# Antibody swaps against a bacterial HicB family protein

A lone tryptophan on a strand was the most distinctive residue of this site on a bacterial HicB family protein. The site also took in an acidic loop, a serine-containing loop and one face of a helix.

Target sequence: MDVNKYTYKVFWSEEDQEYVATVAEFPSLSWLASDRQKAESGLLHLVAEVIEDLEQNGEKAPVPLG

Starting antibody Fv: VH: EVQLVQSGPEVKKPGASIKVSCRASGYTFTDRAITWVRQAPGQGLEWMGWIDPESGDTNSAQKFQGRVTMTTDTSTSTAYMEVRSLRSDDTAVYYCARLTKANYYPASIAYWGQGTLVTVSS VL: DIVMTQSPLSLPVTLGQPASISCRSSRGFLGFRAAASINWFQQRPGQSPRRLIHNLDDRSSGVPDRFSGSGSRTDFTLKISRVEAEDVGVYYCMQNLELPYTFGQGTKVEIK

Here is the predicted structure of the unmutated complex.
């Protein structure tokens, strides 16, 4: 499962004073961090962990949109 | 800028109630939950619970369930925390604080109020 | 409930020298999200707590880079590479892996 094929976005949140990474295929997941790279890296690691949990429970991961 | 401004210090007798207010500004009040943390004199920090202003949902630590009520008034962007049946060991500084956006539960604590000293004297 | 245990509880330091504060959890924080559920707060005398670090090692806005966090499983550390006078205060670790959130007992940093 290649987590890099999912659709990621990173933006600045004025309310949290941090960057927010999101992934279209997992709408409930996000990662907040002090810089853009930490936000994206954190979300990539989180997605990988979520996919591992899904596989261990016999559930299917979302198919990449693009 | 995000600000949380709390009500002033109070002195209470055992058995009374206290309601502490926390007025929020600098963000959309319903977008983030408010948490309450207390600190007895010379002691560490103790988490009490949180309230989601949008839904009204609350969660409180088991030791406070039954004695603590958390509410909000969205028209004034104000959170409230009430402790009933006060005892001398409820003497503490009570802080409100705002949680960060929580898209993977649970959220972190950011932006703290100035604290409200509540003294319960026997 | 997850118990967070700090050591030392009192830490006298010399200006310009490093300081290190330990936080140990009663339960292993295994996996990426769990390890990222460690926060550090600073409370200067007479002030409200201020978040220094969240997600284990991510400094909050305006926090100097002399502060760093690290650790895994049950053992977590806050380091101050060169202590300054403004660093006097009490430091708390906190876990936000599960409710109730729990804090360590605090470590009082003083200049000797």

All structures and binding outcomes here came from computational prediction, and none was measured. Numbering is sequential along each chain, with no antibody scheme applied. Heavy and light chain residues carry the prefixes H: and L:, and target residues have none.

At the start, H:R32 and H:R98 met the acidic E15 and D16, while the light chain surrounded W31 and reached E18, K38 and E49. Each design was made from the parent, meaning the best design up to that point.

## Design 1: H:K101D

H:K101D, in CDR-H3, was computed to be neutral, and the parent stayed. The lysine had only grazed D16 and L32, and the aspartate grazed D16. With so little contact, even a charge reversal apparently mattered little.

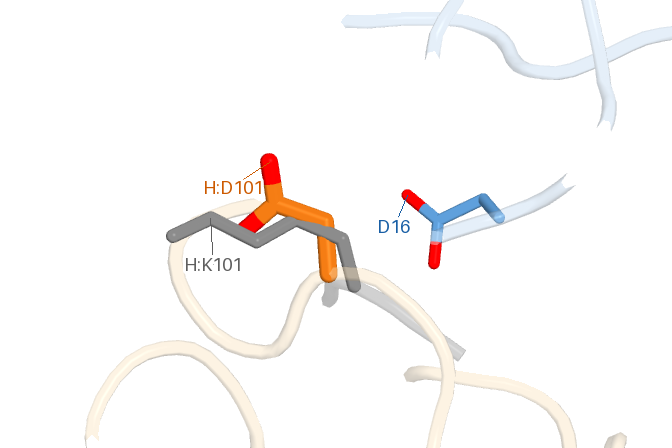
H:K101D beside D16, with the old side chain in gray, the new one in orange and the target in blue. Only one of the repeated predictions is pictured each time, with dashes for its possible hydrogen bonds; the text counts only contacts that most of the models share.

## Design 2: L:F32I

The CDR-L1 swap L:F32I was expected to reduce affinity and was dropped. Phenylalanine had rested against W31, G42 and H45. Isoleucine kept the backbone hydrogen bond to E49 but traded packing at G42 for E49, while L:R33 gained a salt bridge to E49 and H:Y104 reached V50. A flat ring probably fitted the helix at its glycine better than a branched side chain did.

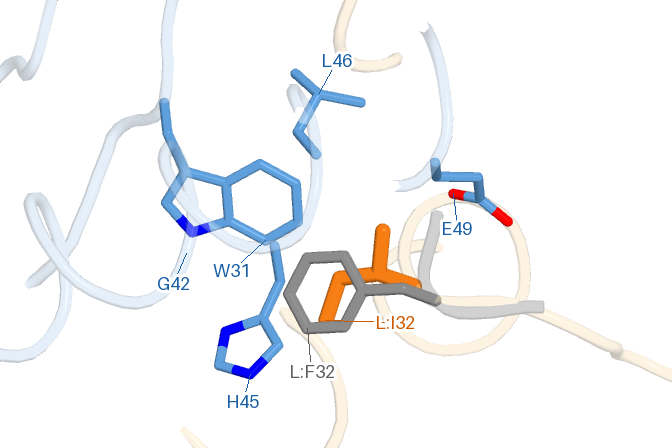
L:F32I among W31, G42, H45, L46 and E49.

## Design 3: L:G31R and L:N55Q

With L:G31R in CDR-L1 and L:N55Q in CDR-L2, the antibody was far less likely to bind, by the model, and neither swap was kept. The glycine had brushed E49, and the asparagine had lain against W31 while hydrogen bonding to the L32 backbone. The variant could not be placed reliably, leaving the cause open.

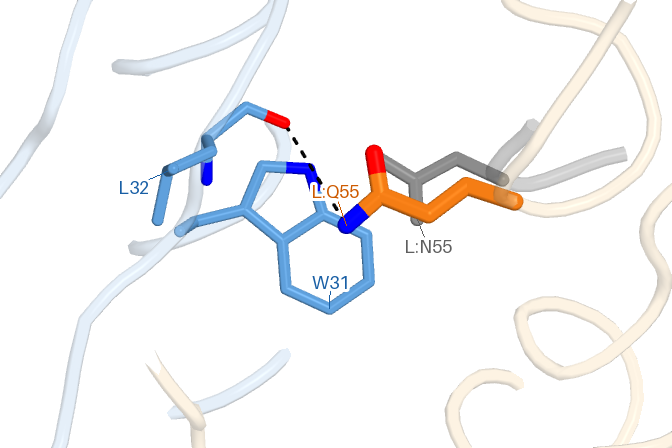
L:N55Q with W31 and L32.

## Design 4: H:T100K and L:H54W

Pairing H:T100K in CDR-H3 with the framework swap L:H54W was computed to be strongly unfavorable, so the parent stood. The threonine had made marginal contact with D16, and the histidine had hydrogen bonded to E18. Either larger side chain might have crowded the interface, but no trustworthy pose emerged to show it.

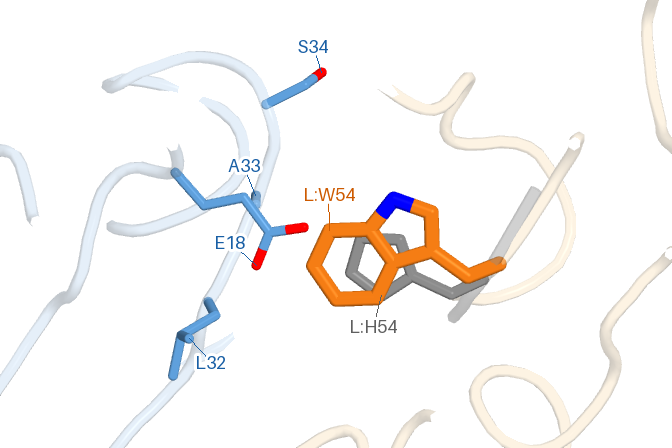
L:H54W near E18, L32, A33 and S34.

## Design 5: L:S61T

L:S61T, in CDR-L2, was expected to leave affinity about the same and was not adopted. Serine had no consistent target contact, and threonine only just reached Q17. An extra methyl group at the rim seemed to add little.

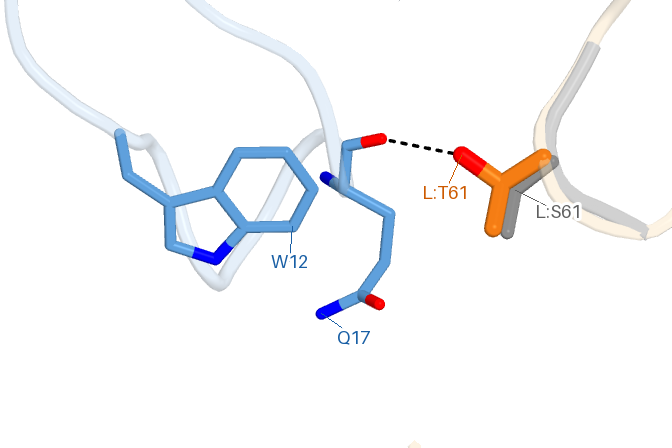
L:S61T with W12 and Q17.

## Design 6: H:G26R and H:K101G

Together, H:G26R in CDR-H1 and H:K101G in CDR-H3 were expected to enhance affinity, and this design became the parent. H:26 made no lasting target contact before or after. The backbone of H:G101 hydrogen bonded to D16, which lysine had merely grazed, and H:T28 gained a backbone hydrogen bond to E15. Glycine may have let the main chain approach the acidic loop, although neither swap was tested alone.

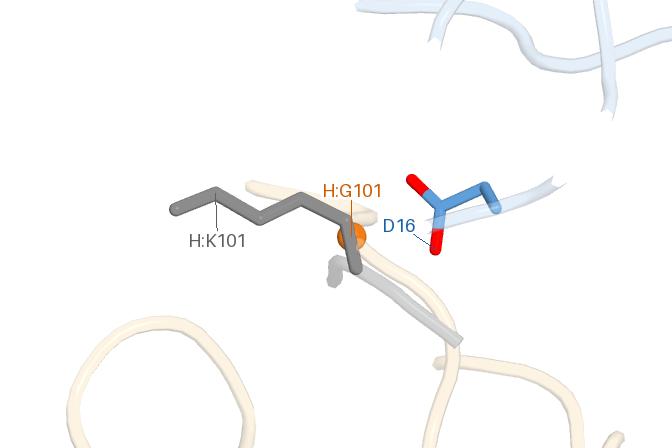
H:K101G next to D16.

## Design 7: H:Y105W and L:N55V

H:Y105W in CDR-H3, combined with L:N55V, was expected to hurt greatly, and both were discarded. Tryptophan lost the tyrosine's faint contact with L29. Valine still leaned on W31, but its nonpolar side chain could not keep the hydrogen bond to the L32 backbone. That was a plausible cost, though the two effects could not be separated.

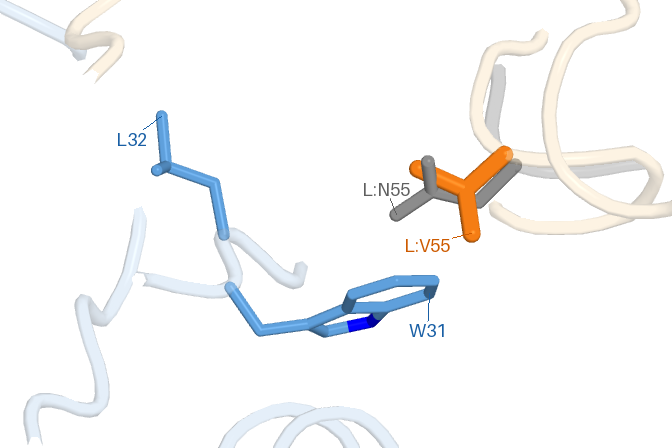
L:N55V beside W31 and L32.

## Design 8: H:T28A and H:R98E

The swaps H:T28A in CDR-H1 and H:R98E in CDR-H3 were computed to be unfavorable and were not kept. Arginine had formed a salt bridge with D16 and a hydrogen bond to the E15 backbone, and glutamate made neither. H:28 lost its backbone bond to E15, and H:Y27 its packing there. New contacts from H:P106 and H:Y111 apparently did not make up for a looser hold on the acidic loop.

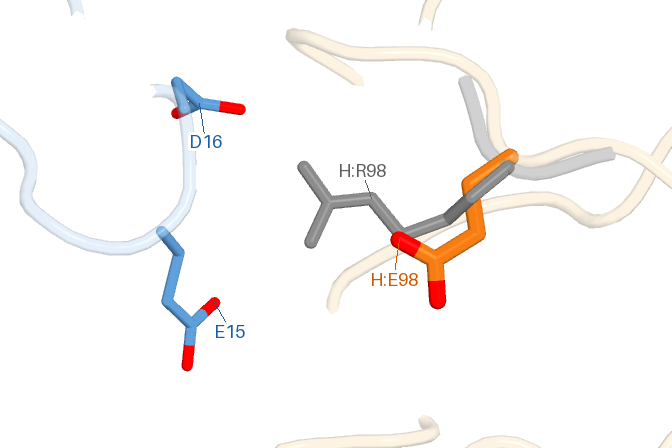
H:R98E with E15 and D16.

## Design 9: L:G31I and L:R33H

Two CDR-L1 swaps, L:G31I and L:R33H, were expected to reduce affinity sharply, leaving the parent in place. Isoleucine pressed against E49, while histidine kept the arginine's L46 packing and E49 backbone bond and added W31. Elsewhere, L:H54 stopped packing against E18. These contacts did not explain so large a drop.

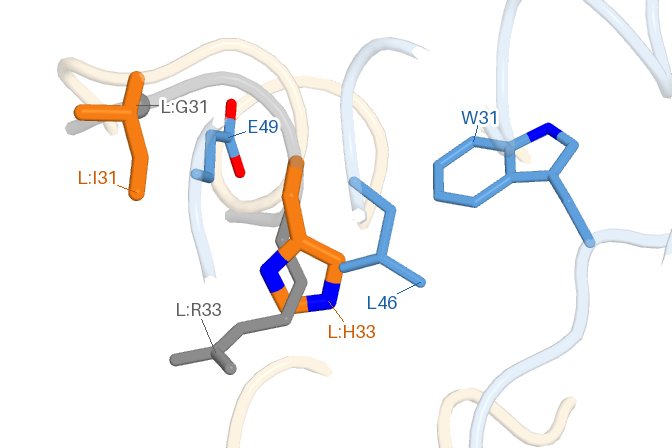
L:R33H and L:G31I near W31, L46 and E49.

## Design 10: H:N103G and L:A36S

Combining H:N103G in CDR-H3 with L:A36S in CDR-L1 was computed to be favorable, and both were carried forward. Glycine gave up the asparagine's contact with S28, while serine sat against W31 as alanine had. H:Y105 gained backbone-to-backbone hydrogen bonds with S28 and S30, and H:P106 met W31, though H:R32 lost its salt bridge to E15. A more flexible CDR-H3 may have settled along the target's main chain, but the credit belonged to the pair.

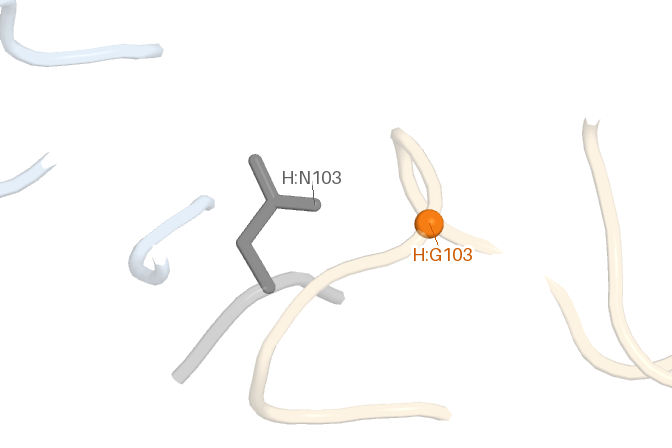
H:N103G, with the old binder laid onto the new pose and no target residue close enough to draw.

## Design 11: L:N55L

L:N55L made binding far less likely, by the model, and was rejected. Leucine packed against W31 and A33 but lost the hydrogen bond to the L32 backbone. Bonds from H:Y105 to S28 and H:Y111 to D16 also went, although H:R32 regained its E15 salt bridge. Since leucine is close to asparagine in size, this single swap suggested that the polar amide was what mattered.

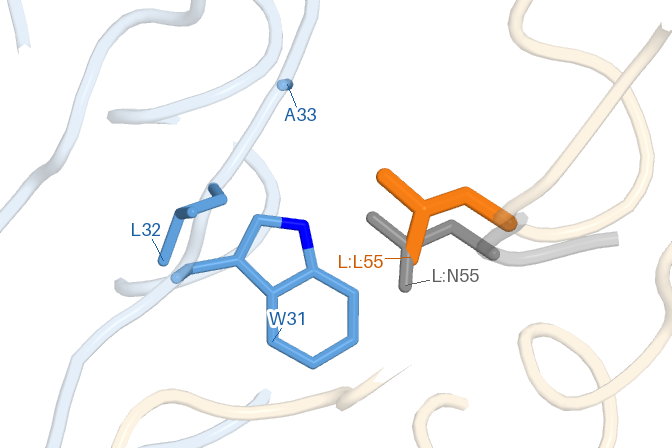
L:N55L alongside W31, L32 and A33.

## Design 12: H:P106G

In CDR-H3, H:P106G was expected to hurt, so the proline stayed. Its contact with W31 vanished, along with both H:Y105 backbone bonds and the bond from H:Y111 to D16. The rigid ring probably served both to cover the tryptophan and to hold the neighboring backbone in position.

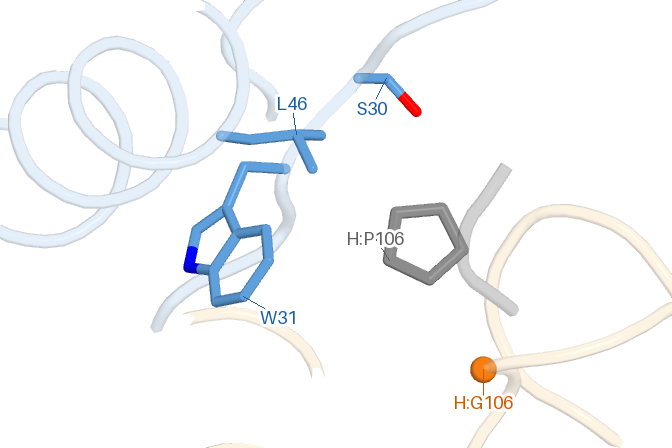
H:P106G with S30, W31 and L46.

## Design 13: L:H54Y

The framework swap L:H54Y was computed to be unfavorable and was set aside. Tyrosine kept the hydrogen bond to E18, packed against E18 and A33, and bonded to the S34 backbone. CDR-H1 also gained contacts with E15. However, H:Y105 lost its hold on S28, L29 and S30, so the larger ring may have won local contacts by shifting CDR-H3 away.

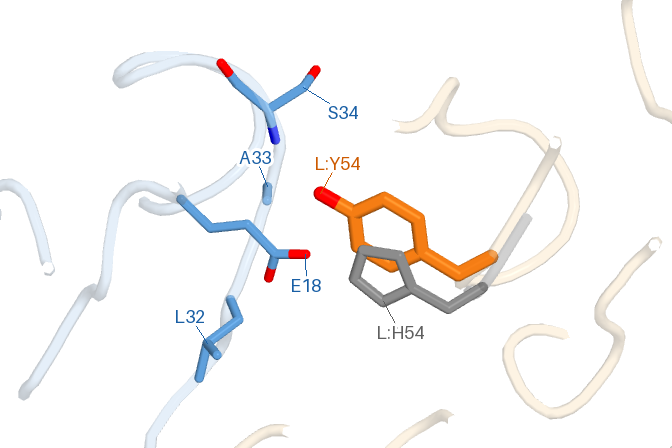
L:H54Y among E18, L32, A33 and S34.

## Design 14: L:R33N and L:D58Y

L:R33N together with the CDR-L2 swap L:D58Y was expected to reduce affinity greatly, and the parent was retained. Arginine had contacted L46 and E49. Aspartate, despite lying near the like-charged E18, had hydrogen bonded to the side chain and backbone of S34 and formed a salt bridge with K38. Tyrosine lacks that charge, but the new pose was too uncertain to interpret.

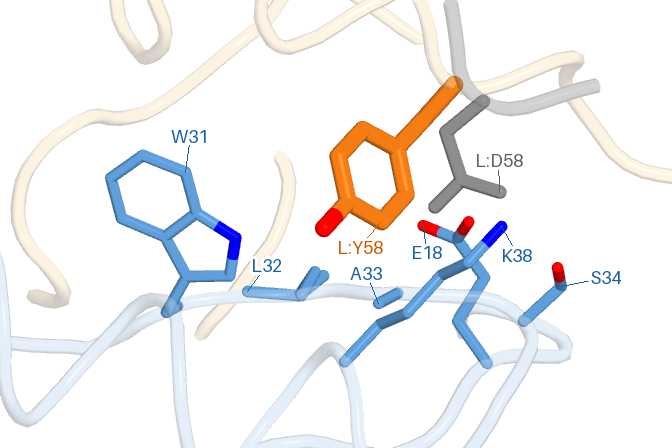
L:D58Y with E18, W31, L32, A33, S34 and K38.

## Design 15: H:Y104R

H:Y104R, in CDR-H3, was expected to help, and it entered the parent. By this stage the tyrosine packed only against S28, whereas arginine lay across T22, S28, L29 and S30. H:R32 recovered its E15 salt bridge and L:R33 reached W31, while H:Y111 lost its bond to D16. The new arginine formed no salt bridge, so its long, flexible reach was the likelier benefit.

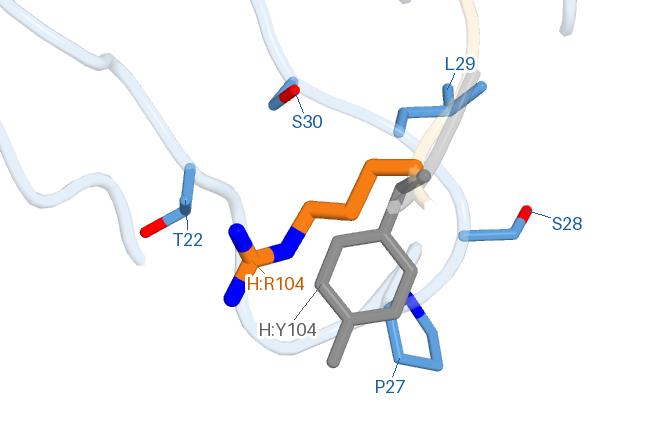
H:Y104R beside T22, P27, S28, L29 and S30.

## Design 16: H:G101N and L:D58Y

A design carrying H:G101N and L:D58Y was much less likely to bind, by the model, and went no further. Glycine had skimmed D16, S30 and L32, and aspartate had held S34 and K38. No dependable pose was found. The resemblance to design 14 cast suspicion on L:D58Y, though it was never tried alone.

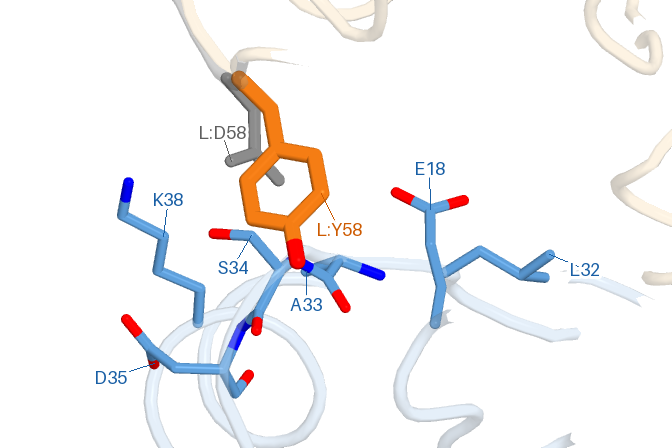
L:D58Y near E18, S34, D35 and K38, with the variant laid onto the earlier design's pose.

## Design 17: L:R33F

L:R33F was computed to be unfavorable, and arginine remained. Both residues packed against W31 and L46 and made the backbone hydrogen bond to E49, so the contacts offered no explanation. Losing a positive charge near E49 was one possibility.

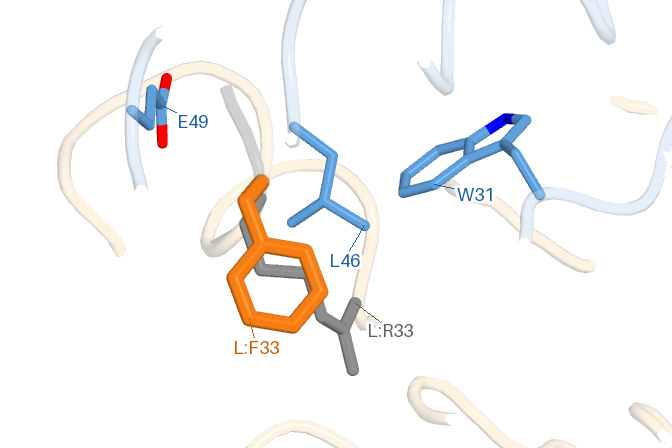
L:R33F with W31, L46 and E49.

## The final design

Design 15 was the best overall, carrying H:G26R, H:K101G, H:N103G, H:Y104R and L:A36S. By the model, it was far more likely to bind than the starting antibody, and its interface was predicted with confidence.

Final sequence: VH: EVQLVQSGPEVKKPGASIKVSCRASRYTFTDRAITWVRQAPGQGLEWMGWIDPESGDTNSAQKFQGRVTMTTDTSTSTAYMEVRSLRSDDTAVYYCARLTGAGRYPASIAYWGQGTLVTVSS VL: DIVMTQSPLSLPVTLGQPASISCRSSRGFLGFRAASSINWFQQRPGQSPRRLIHNLDDRSSGVPDRFSGSGSRTDFTLKISRVEAEDVGVYYCMQNLELPYTFGQGTKVEIK

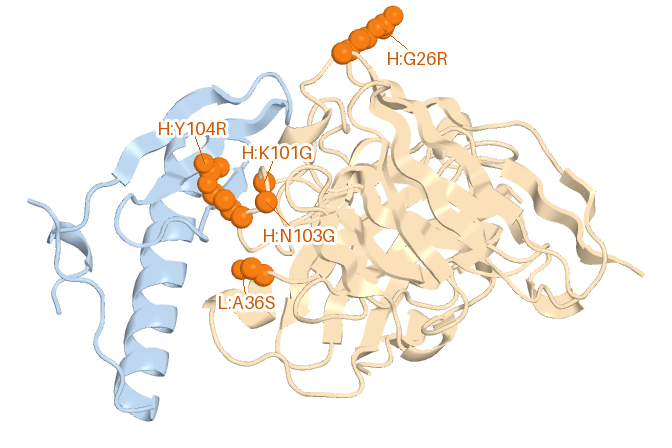
The whole final complex, with the target in pale blue, the binder in pale orange and side chains that differ from the start as orange spheres.

## What this target wants from a binder

The predictions favored surrounding W31 with an aromatic ring at L:32, arginine at L:33, proline at H:106 and asparagine at L:55, which also bonded to the target's L32 backbone. Single swaps at each were computed to hurt, most severely at L:55.

Along S28 to S30, they favored backbone pairing by H:Y105 and a long arginine at H:104. Glycines at H:101 and H:103 and a small serine at L:36 suited this arrangement, though each arrived with a second swap.

The favored designs also kept complementary polar partners: H:R32 and H:R98 for E15 and D16, L:R51 and L:H54 for E18, and L:D58 for S34 and K38.

The predictions argued against hydrophobic side chains at L:55 and larger rings at L:54. On evidence from paired swaps only, they also disfavored an acid at H:98, tyrosine at L:58 and bulk at L:31. Added local contacts were not expected to help when the backbone pairing of CDR-H3 was lost in exchange.